# Design review: an antibody Fv against a Flavobacteriales glutaredoxin-family arsenate reductase

The target is an arsenate reductase of the glutaredoxin family, from Flavobacteriales. The surface addressed here poses a mixed chemical problem. Greasy side chains from its helices offer a place to bury something nonpolar, but lysines and arginines surround them, with a few acids in between. Loops add exposed backbone that needs hydrogen-bonding partners. A binder must therefore fill the greasy part, respect the charges and satisfy the loops at once.

No laboratory binding measurements enter this review; structures and outcomes alike are computed.

Target sequence: MIQIYHNPKCSKSRCALEHLKNTDKEYEVIDYLKKGVTTDELKSLLNKLQMQPIDLVRTKEAIWKELYQGKTLTDEEVIAAMVAHPQLIQRPIVVEGDKARIER

Starting Fv, heavy chain then light chain: VH: QVQLVQSGAEVKKPGSSVKVSCKASGYTEDIPYINWVRQAPGQGLEWMGRVDPDGSGTDYAEKFKKRVTITADKSTSTAYMELSSLRSEDTAVYYCARFARGPFYGDYWGQGTLVTVSS VL: EIVLTQSPDFQSVTPKEKVTITCSANSAVFFVYWYQQKPDQSPKLWVHGNTNLASGVPSRFSGSGSGTDFTLTINSLEAEDAATYYCHHPFNGGATFGGGTKVEIK

Structure prediction before any mutation:
């Protein structure tokens, strides 16, 4: 089962979803902006991606610049920021088994 | 393949400034911050600061904040680190680096630039 | 401020014996990275994501730990392993390195 963390307003996310539709593999679309993500879910994604929390953040978002830019943040604080503001999460994220990737 | 090439060694007098360049080749637009790290003879690695490759954001270590200026020129794919008011304890090898960012980005270091500060 | 403290600063170790290097953070961190550096060379990524050996790193190396305490182990020291090892943690607003552990062959 493949999972895609999808933002319909993002062209890269739409492109990745269309690619999945053209495969024979089963997939699930996760609307993370509406559903949100839990701390444990985000930690699982980071482990599968092999990324530090700050590398998963869309740091050019207005909310990031307003609340967090220029501050020293622990990994826990960065994770909490993405949980509080899911639009901060890089997308799309495609998860297959114990691995994940960001389609760019 | 990303490669970071730094400017050559420099000998400077106390009180002067040095500007080290770091040119990236093979760079993609997804490359994160360019970092500057120094190492005095026989000493450890010391992070100095970083710059967004498009020049839009910088962060500095508190120790260097008042003496270092880090910039980037996206058109030439070059980052710069300028350290002012040099002292003898600033004698070090200065590295530019891109730190690893998951499986999509490798860890890349420049060859290092020796800056010697002597009277 | 996020600080990594390495121990020991220096080890002189008989060939084939075990080397243990520790890295302690002053607050919980998700990943640390380990670098190997030989004289007159740039640091090389050795372990990423706490436990994953970089390409070409011999299996005698292992990384472990979570939270605030991390370890790099060489289970049987070889001559080419003599080097200085650094732990490293990038974070928002910066990055930090441990003070380093120099490993020599006795």
């Amino acid at each position: 089962m493949i999972q895609i963390y999808h933002n319909p307003k993002c062209s890269k996310s739409r492109c990745a979803l269309e690619h999945l539709k053209n495969t024979d593999k089963e997939y699930e679309v996760i609307d993370y902006l509406k559903k949100g993500v839990t701390t444990d879910e985000l930690k699982s994604l980071l482990n599968k991606l092999q990324m530090q929390p700050i590398d998963l953040v869309r740091t050019k978002e207005a909310i990031w610049k307003e609340l967090y830019q220029g501050k020293t943040l622990t990994d826990e604080e960065v994770i909490a920021a993405m949980v509080a503001h899911p639009q901060l999460i890089q997308r799309p994220i495609v998860v297959e088994g114990d691995k994940a990737r960001i389609e760019r | 393949q990303v490669q970071l090439v730094q400017s050559g060694a420099e000998v400077k007098k106390p009180g002067s400034s040095v500007k080290v360049s770091c040119k990236a080749s093979g760079y993609t637009e997804d490359i994160p911050y360019i970092n500057w790290v120094r190492q005095a003879p026989g000493q450890g690695l010391e992070w100095m600061g970083r710059v967004d490759p498009d020049g839009s954001g910088t962060d500095y270590a508190e120790k260097f904040k008042k003496r270092v200026t880090i910039t980037a020129d996206k058109s030439t794919s070059t980052a710069y680190m300028e350290l002012s008011s040099l002292r003898s304890e600033d004698t070090a090898v200065y590295y530019c680096a891109r730190f690893a960012r998951g499986p999509f980005y490798g860890d890349y270091w420049g060859q290092g630039t020796l800056v010697t500060v002597s009277s | 401020e996020i600080v990594l403290t390495q121990s020991p600063d220096f080890q002189s170790v008989t060939p084939k014996e075990k080397v243990t290097i520790t890295c302690s953070a002053n607050s919980a961190v998700f990943f640390v990275y380990w670098y190997q550096q030989k004289p007159d060379q740039s640091p090389k990524l050795w372990v990423h994501g706490n436990t994953n050996l970089a390409s070409g790193v011999p299996s005698r190396f292992s990384g472990s730990g979570s939270g605030t305490d991390f370890t790099l182990t060489i289970n049987s020291l070889e001559a080419e392993d003599a080097a200085t090892y650094y732990c490293h943690h990038p974070f928002n607003g910066g990055a930090t390195f441990g003070g380093g552990t120099k490993v020599e062959i006795k």

Residues are numbered sequentially along each chain, not by an antibody scheme. In the starting model, light-chain F30 sat among target K43, L46, N47, P53 and D75, while heavy-chain R101 paired with target D55. Each candidate below was compared with the incumbent, the best design up to that point.

## Light-chain N92→R

Light-chain N92, in CDR-L3, packed against target I54, W64 and L73, and its side chain hydrogen-bonded to the backbone of K71. The swap put a long, positively charged side chain there.

Carrying N92→R, the complex was predicted to be less stable than the incumbent, which stayed in place. The model did not place R92 reliably, so its contacts are unknown. Arginine's bulk, and its positive charge near K71, probably suited this spot poorly.

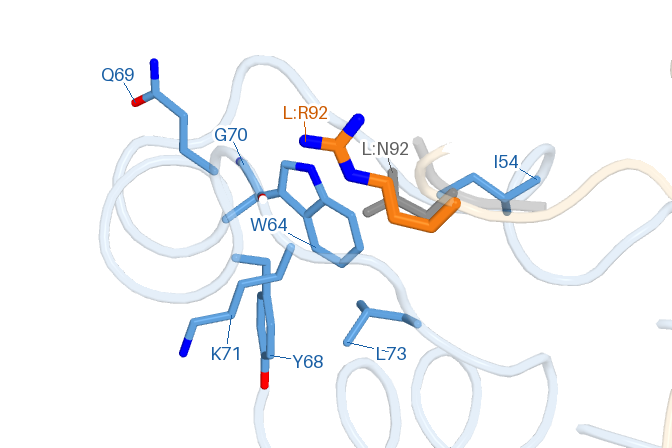
Light-chain N92→R near target I54, W64, K71 and L73, with the old side chain in gray, the new one in orange and the target's residues in blue. The close-ups each come from a single predicted structure, whose polar contacts are dashed; the text follows the consensus of the predictions, so the two can differ.

## Heavy-chain R101→G with light-chain A95→S

Heavy-chain R101, in CDR-H3, formed a salt bridge with target D55, hydrogen-bonded to that residue's backbone and lay close to the like-charged R104. Light-chain A95, in CDR-L3, had no steady target contact. This candidate changed both.

Predicted binding with the pair of swaps worsened, and the incumbent was kept. Neither new residue had a dependable position in the model. Glycine has no side chain to replace arginine's charge, which may explain the loss, though the pair was never separated.

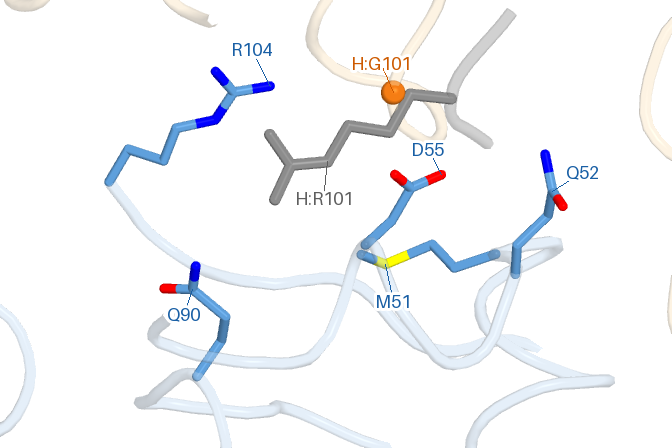
Heavy-chain R101→G near target D55 and R104.

## Heavy-chain P103→L

Heavy-chain P103, in CDR-H3, packed on target Q50. Leucine kept the position nonpolar but made the side chain larger.

P103→L was evaluated for its effect on binding to the target, and the predicted call was unfavorable; the incumbent stood. L103 could not be placed with confidence. Since both residues are nonpolar, leucine's extra size is a more likely cause than a change in polarity, but the contacts do not settle it.

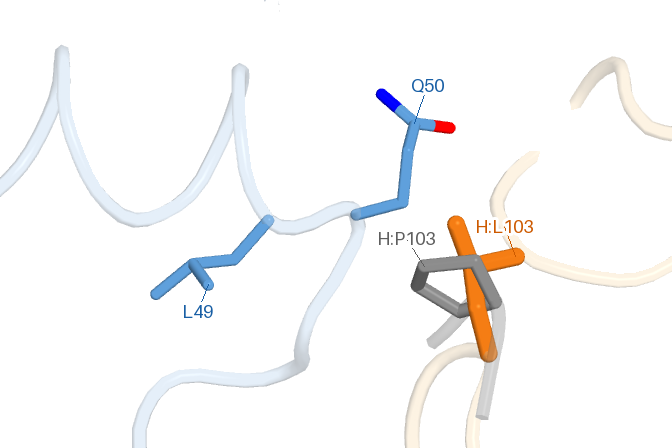
Heavy-chain P103→L near target L49 and Q50.

## Light-chain F31→E with light-chain G93→R

Light-chain F31, in CDR-L1, packed on target Q50, M51 and Q52. Light-chain G93, in CDR-L3, made only slight contact with K71. The candidate introduced a negative charge at the first position and a positive one at the second.

Carrying both swaps, the complex was predicted to be less stable than the incumbent, which was retained. Neither new side chain settled into a trustworthy position. Glutamate gives up the nonpolar surface that had covered M51, and arginine brings like charge towards K71. Either could have contributed, and this candidate cannot apportion the blame.

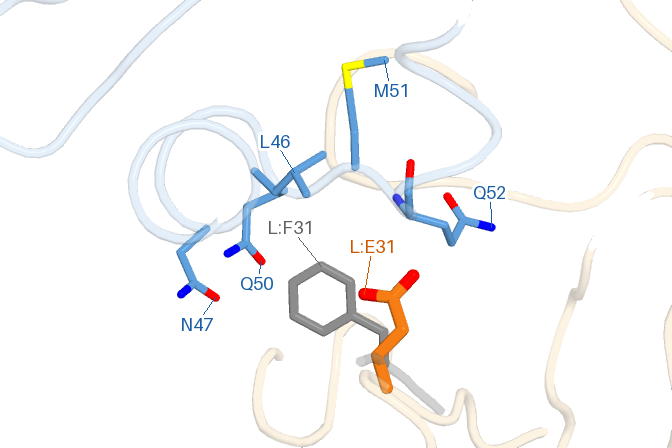
Light-chain F31→E laid onto the earlier design's pose, near target Q50, M51 and Q52.

## Light-chain N92→L

This candidate returned to light-chain N92, still packed against target I54, W64 and L73 and still hydrogen-bonded to the K71 backbone. Leucine offered a greasy side chain to greasy neighbors.

Predicted binding with N92→L worsened, and the incumbent was unchanged. The model gave no reliable placement for L92. Leucine's side chain cannot hydrogen-bond, so the link to K71's backbone was probably missed more than the added greasiness helped.

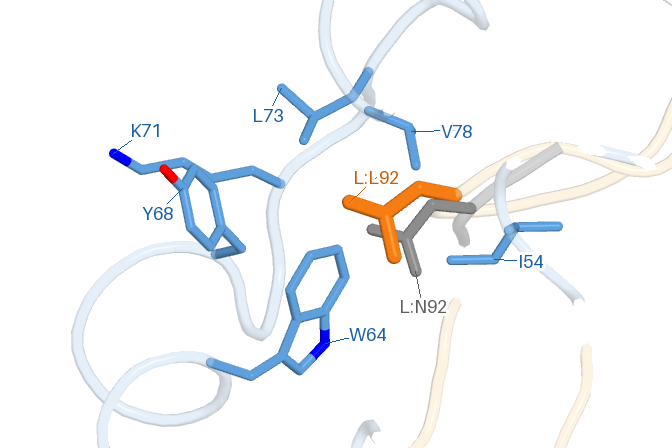
Light-chain N92→L near target I54, W64, K71 and L73.

## Light-chain F30→Y with light-chain N52→K

Light-chain F30, in CDR-L1, packed among target K43, L46, N47, P53 and D75, and its backbone hydrogen-bonded to D75. Light-chain N52, in CDR-L2, hydrogen-bonded to Q50. The first swap added a hydroxyl to the ring; the second added a positive charge.

The paired swap was evaluated for its effect on binding to the target, and the predicted call was unfavorable. The incumbent remained. Both new residues lacked a confident position, so the contacts cannot show which swap did the harm.

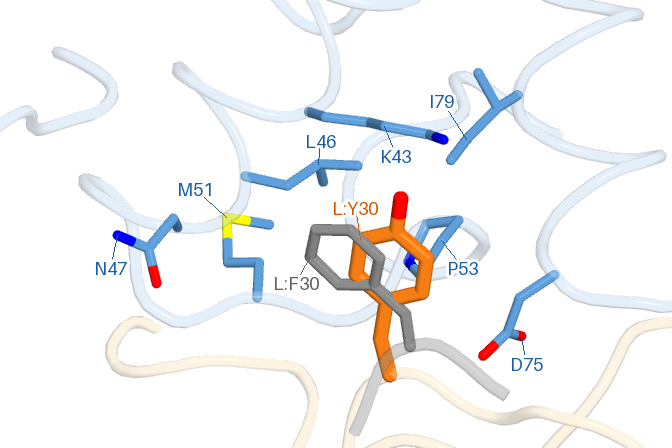
Light-chain F30→Y near target K43, L46, N47, P53 and D75.

## Light-chain G93→N

Light-chain G93, in CDR-L3, grazed target K71 and did little else. Asparagine supplied a short, uncharged, polar side chain.

Carrying G93→N, the complex was predicted to be far more stable than the incumbent, and this candidate replaced it. N93 hydrogen-bonded to the backbone of K71 and to T72, and packed on T72. Neighboring N92 gained a hydrogen bond to L73's backbone while losing its packing on W64. The likely reason is that a small polar side chain gave this polar loop partners that glycine could not.

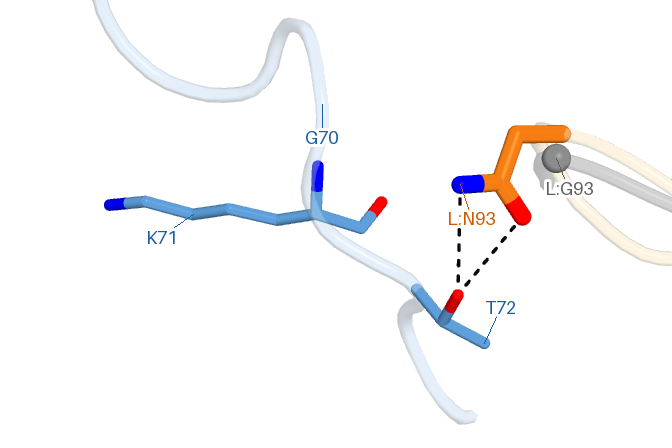
Light-chain G93→N near target G70, K71 and T72.

## Light-chain F30→G

In the new incumbent, light-chain F30 packed on target K43, L46, N47, P53 and I79, with its backbone still hydrogen-bonded to D75. Glycine removed the whole side chain.

Predicted binding with F30→G worsened greatly, and the incumbent was kept. No reliable position emerged for G30. Losing the aromatic ring probably left the greasy pocket around L46, P53 and I79 unfilled.

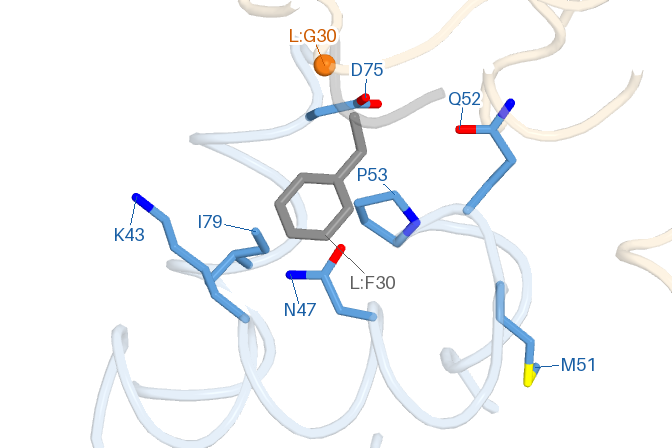
Light-chain F30→G laid onto the earlier design's pose, near target K43, N47, P53, D75 and I79.

## Light-chain H89→Q

Light-chain H89, in CDR-L3, lightly touched target Q52 and D75. Glutamine is also polar but lacks the ring.

H89→Q was evaluated for its effect on binding to the target, and the predicted call was strongly unfavorable; the incumbent stayed. Q89 was not placed with confidence. Contacts this light do not explain so large a loss.

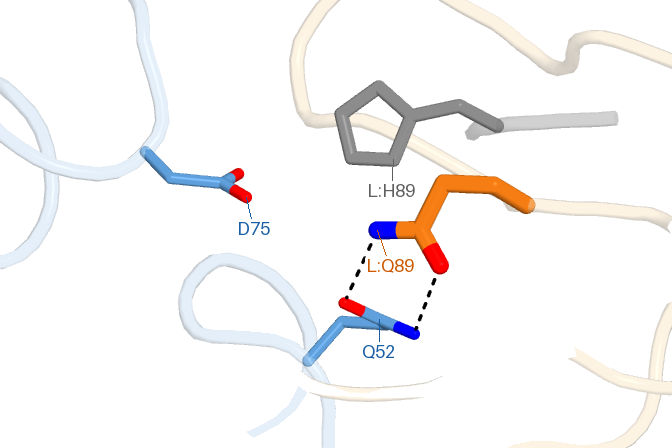
Light-chain H89→Q near target Q52 and D75.

## Heavy-chain F104→Y

Heavy-chain F104, in CDR-H3, made light contact with target I102 and R104. Tyrosine kept the aromatic ring and added a hydroxyl.

Carrying F104→Y, the complex was predicted to be about as stable as the incumbent, which was not replaced. Y104 lightly touched target L49, A100, R101 and I102. The retained ring probably explains why so little changed.

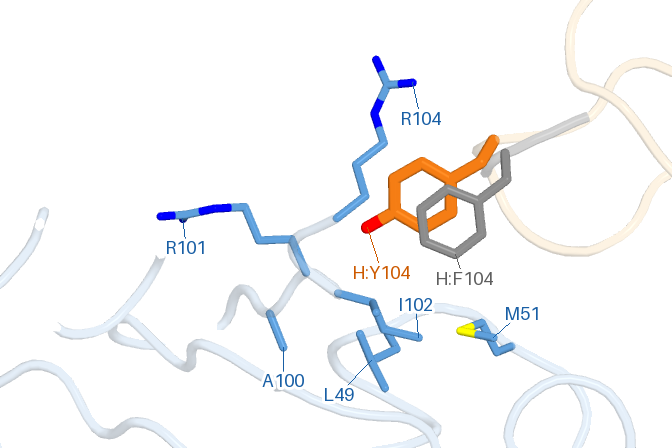
Heavy-chain F104→Y near target L49, A100, R101, I102 and R104.

## Heavy-chain D54→E

Heavy-chain D54, in CDR-H2, made slight contact with target K60. Glutamate kept the negative charge on a longer side chain.

Predicted binding with D54→E held about level, so the incumbent carried on. E54 had no steady contact with the target. With the charge conserved and the original contact so slight, little was probably at stake.

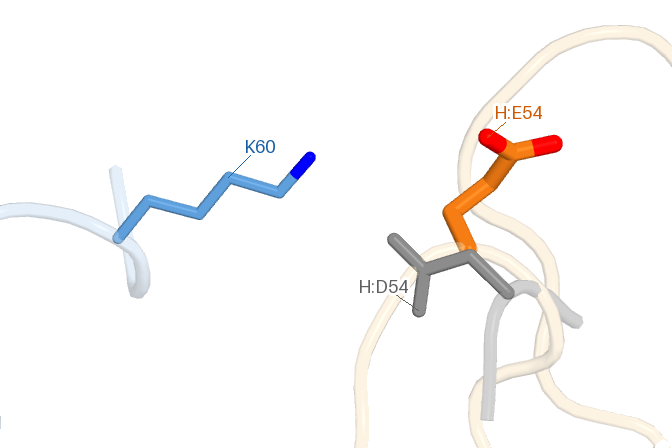
Heavy-chain D54→E near target K60.

## Heavy-chain R101→N with light-chain V29→Y

Heavy-chain R101 still held target D55 through a salt bridge, packing and a hydrogen bond to its backbone. Light-chain V29, in CDR-L1, lightly touched D75. The candidate replaced the arginine with a shorter, neutral residue and the valine with a large aromatic one.

The paired swap was evaluated for its effect on binding to the target, and the predicted call was strongly unfavorable. The incumbent remained. Neither new residue was placed reliably. Asparagine cannot supply the positive charge facing D55, a plausible cause, but tyrosine's added bulk may also have contributed.

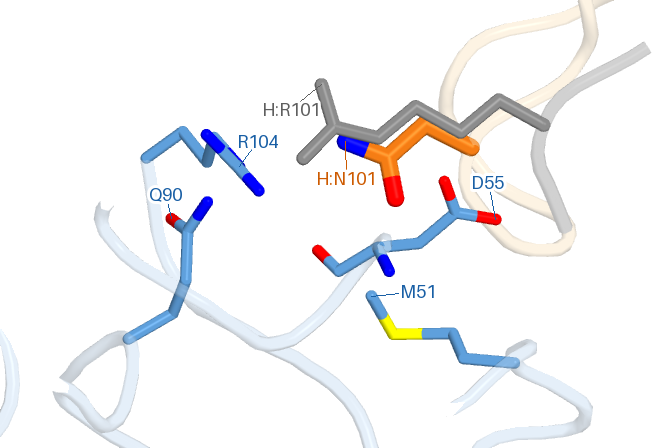
Heavy-chain R101→N near target M51, D55 and R104.

## Light-chain F31→M with light-chain N92→S

Light-chain F31 packed on target Q50, M51 and Q52, with a backbone hydrogen bond to Q52. Light-chain N92 packed on I54 and L73, and its side chain hydrogen-bonded to the backbones of K71 and L73. Methionine kept the first position nonpolar, while serine kept the second polar but smaller.

Carrying both swaps, the complex was predicted to be more stable than the incumbent, and this candidate took its place. M31 kept all of F31's contacts. S92 kept both backbone hydrogen bonds and packed on W64 and L73. Elsewhere, light-chain Y33 gained a hydrogen bond to D55, while heavy-chain R101 lost its salt bridge to that residue. Conserved polarity at both positions probably helped, but the gain cannot be assigned to either swap.

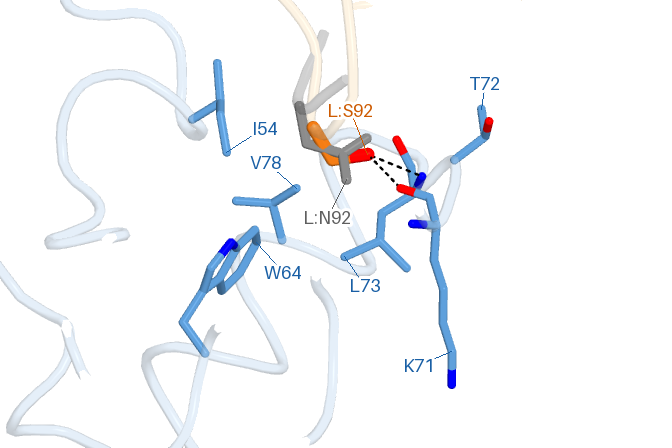
Light-chain N92→S near target I54, W64, K71, T72 and L73.

## Light-chain H48→L

Light-chain H48, a framework residue, only grazed target Q50. Leucine replaced its polar ring with a nonpolar side chain.

Predicted binding with H48→L improved, and this candidate became the incumbent. L48 touched Q50 just as lightly. Light-chain Y33 exchanged its hydrogen bond to D55 for one to Q50's backbone. These contacts do not clearly explain the gain.

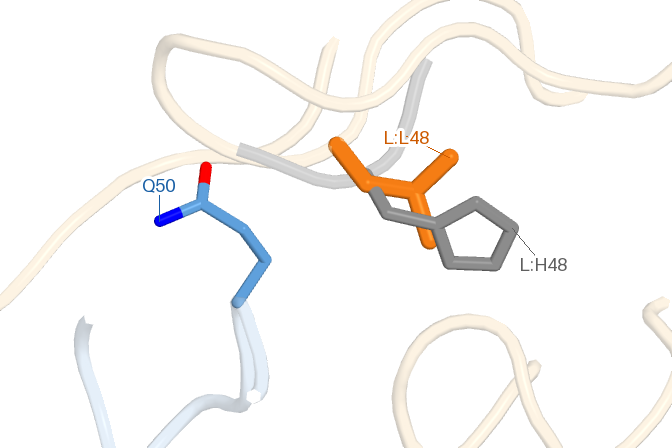
Light-chain H48→L near target Q50.

## Light-chain F30→Y

Light-chain F30 now packed on target K43, L46, N47, P53, D75 and I79, and its backbone hydrogen bond to D75 persisted. This candidate tested the tyrosine swap alone.

F30→Y was evaluated for its effect on binding to the target, and the predicted call was unfavorable; the incumbent stood. Y30 kept the D75 bond and packing on L46, P53, D75 and I79, but lost K43 and N47. Light-chain N50 and T51 also lost backbone hydrogen bonds to Q50. The added hydroxyl probably suited this largely greasy pocket less well, despite new polar contacts elsewhere.

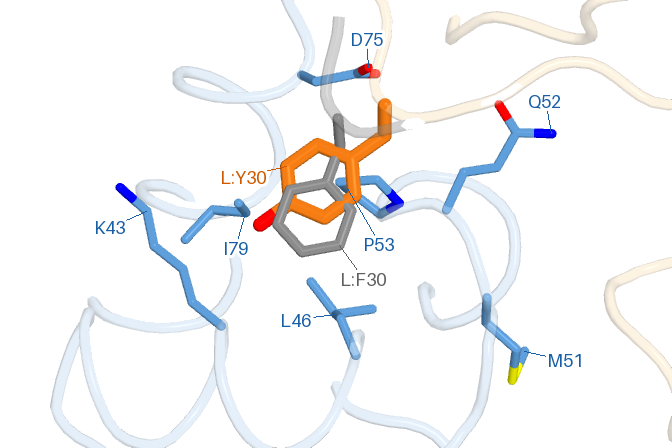
Light-chain F30→Y near target K43, L46, Q52, P53, D75 and I79.

## The final design

The best design overall was the H48→L candidate, which carries light-chain G93→N, F31→M, N92→S and H48→L. It was predicted to bind far better than the starting Fv.

Final Fv, heavy chain then light chain: VH: QVQLVQSGAEVKKPGSSVKVSCKASGYTEDIPYINWVRQAPGQGLEWMGRVDPDGSGTDYAEKFKKRVTITADKSTSTAYMELSSLRSEDTAVYYCARFARGPFYGDYWGQGTLVTVSS VL: EIVLTQSPDFQSVTPKEKVTITCSANSAVFMVYWYQQKPDQSPKLWVLGNTNLASGVPSRFSGSGSGTDFTLTINSLEAEDAATYYCHHPFSNGATFGGGTKVEIK

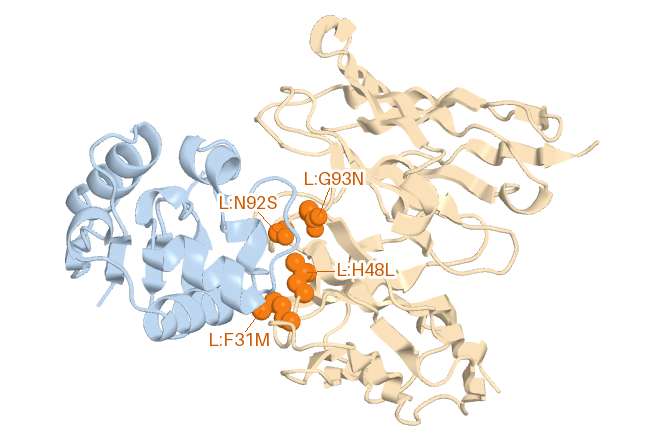
The whole final complex, with the target in pale blue, the binder in pale orange and the side chains that differ from the start as orange spheres.

## What this target wants from a binder

The predictions favor a phenylalanine at light-chain 30, filling the pocket around target L46, P53 and I79. Removing the ring cost a great deal, and adding a hydroxyl also hurt.

Facing the loop from G70 to L73, they favor short, uncharged, polar side chains. Asparagine at light-chain 93 has the clearest support. At 92, arginine and leucine each fared worse alone, while serine succeeded only alongside F31→M. Large or charged residues look risky here.

Against target Q50 to Q52, a nonpolar residue at light-chain 31 is favored, with methionine accepted in that same pair; glutamate failed, though alongside G93→R. Light-chain H89 is best left alone, and leucine at framework position 48 is favored, both for reasons the contacts leave unclear.

On the heavy chain, arginine at 101 appears worth keeping beside target D55, although both replacements came with a second swap. Proline at 103 is preferred to leucine. Position 104 accepts either phenylalanine or tyrosine, and position 54 either acid, which suits the nearby K60.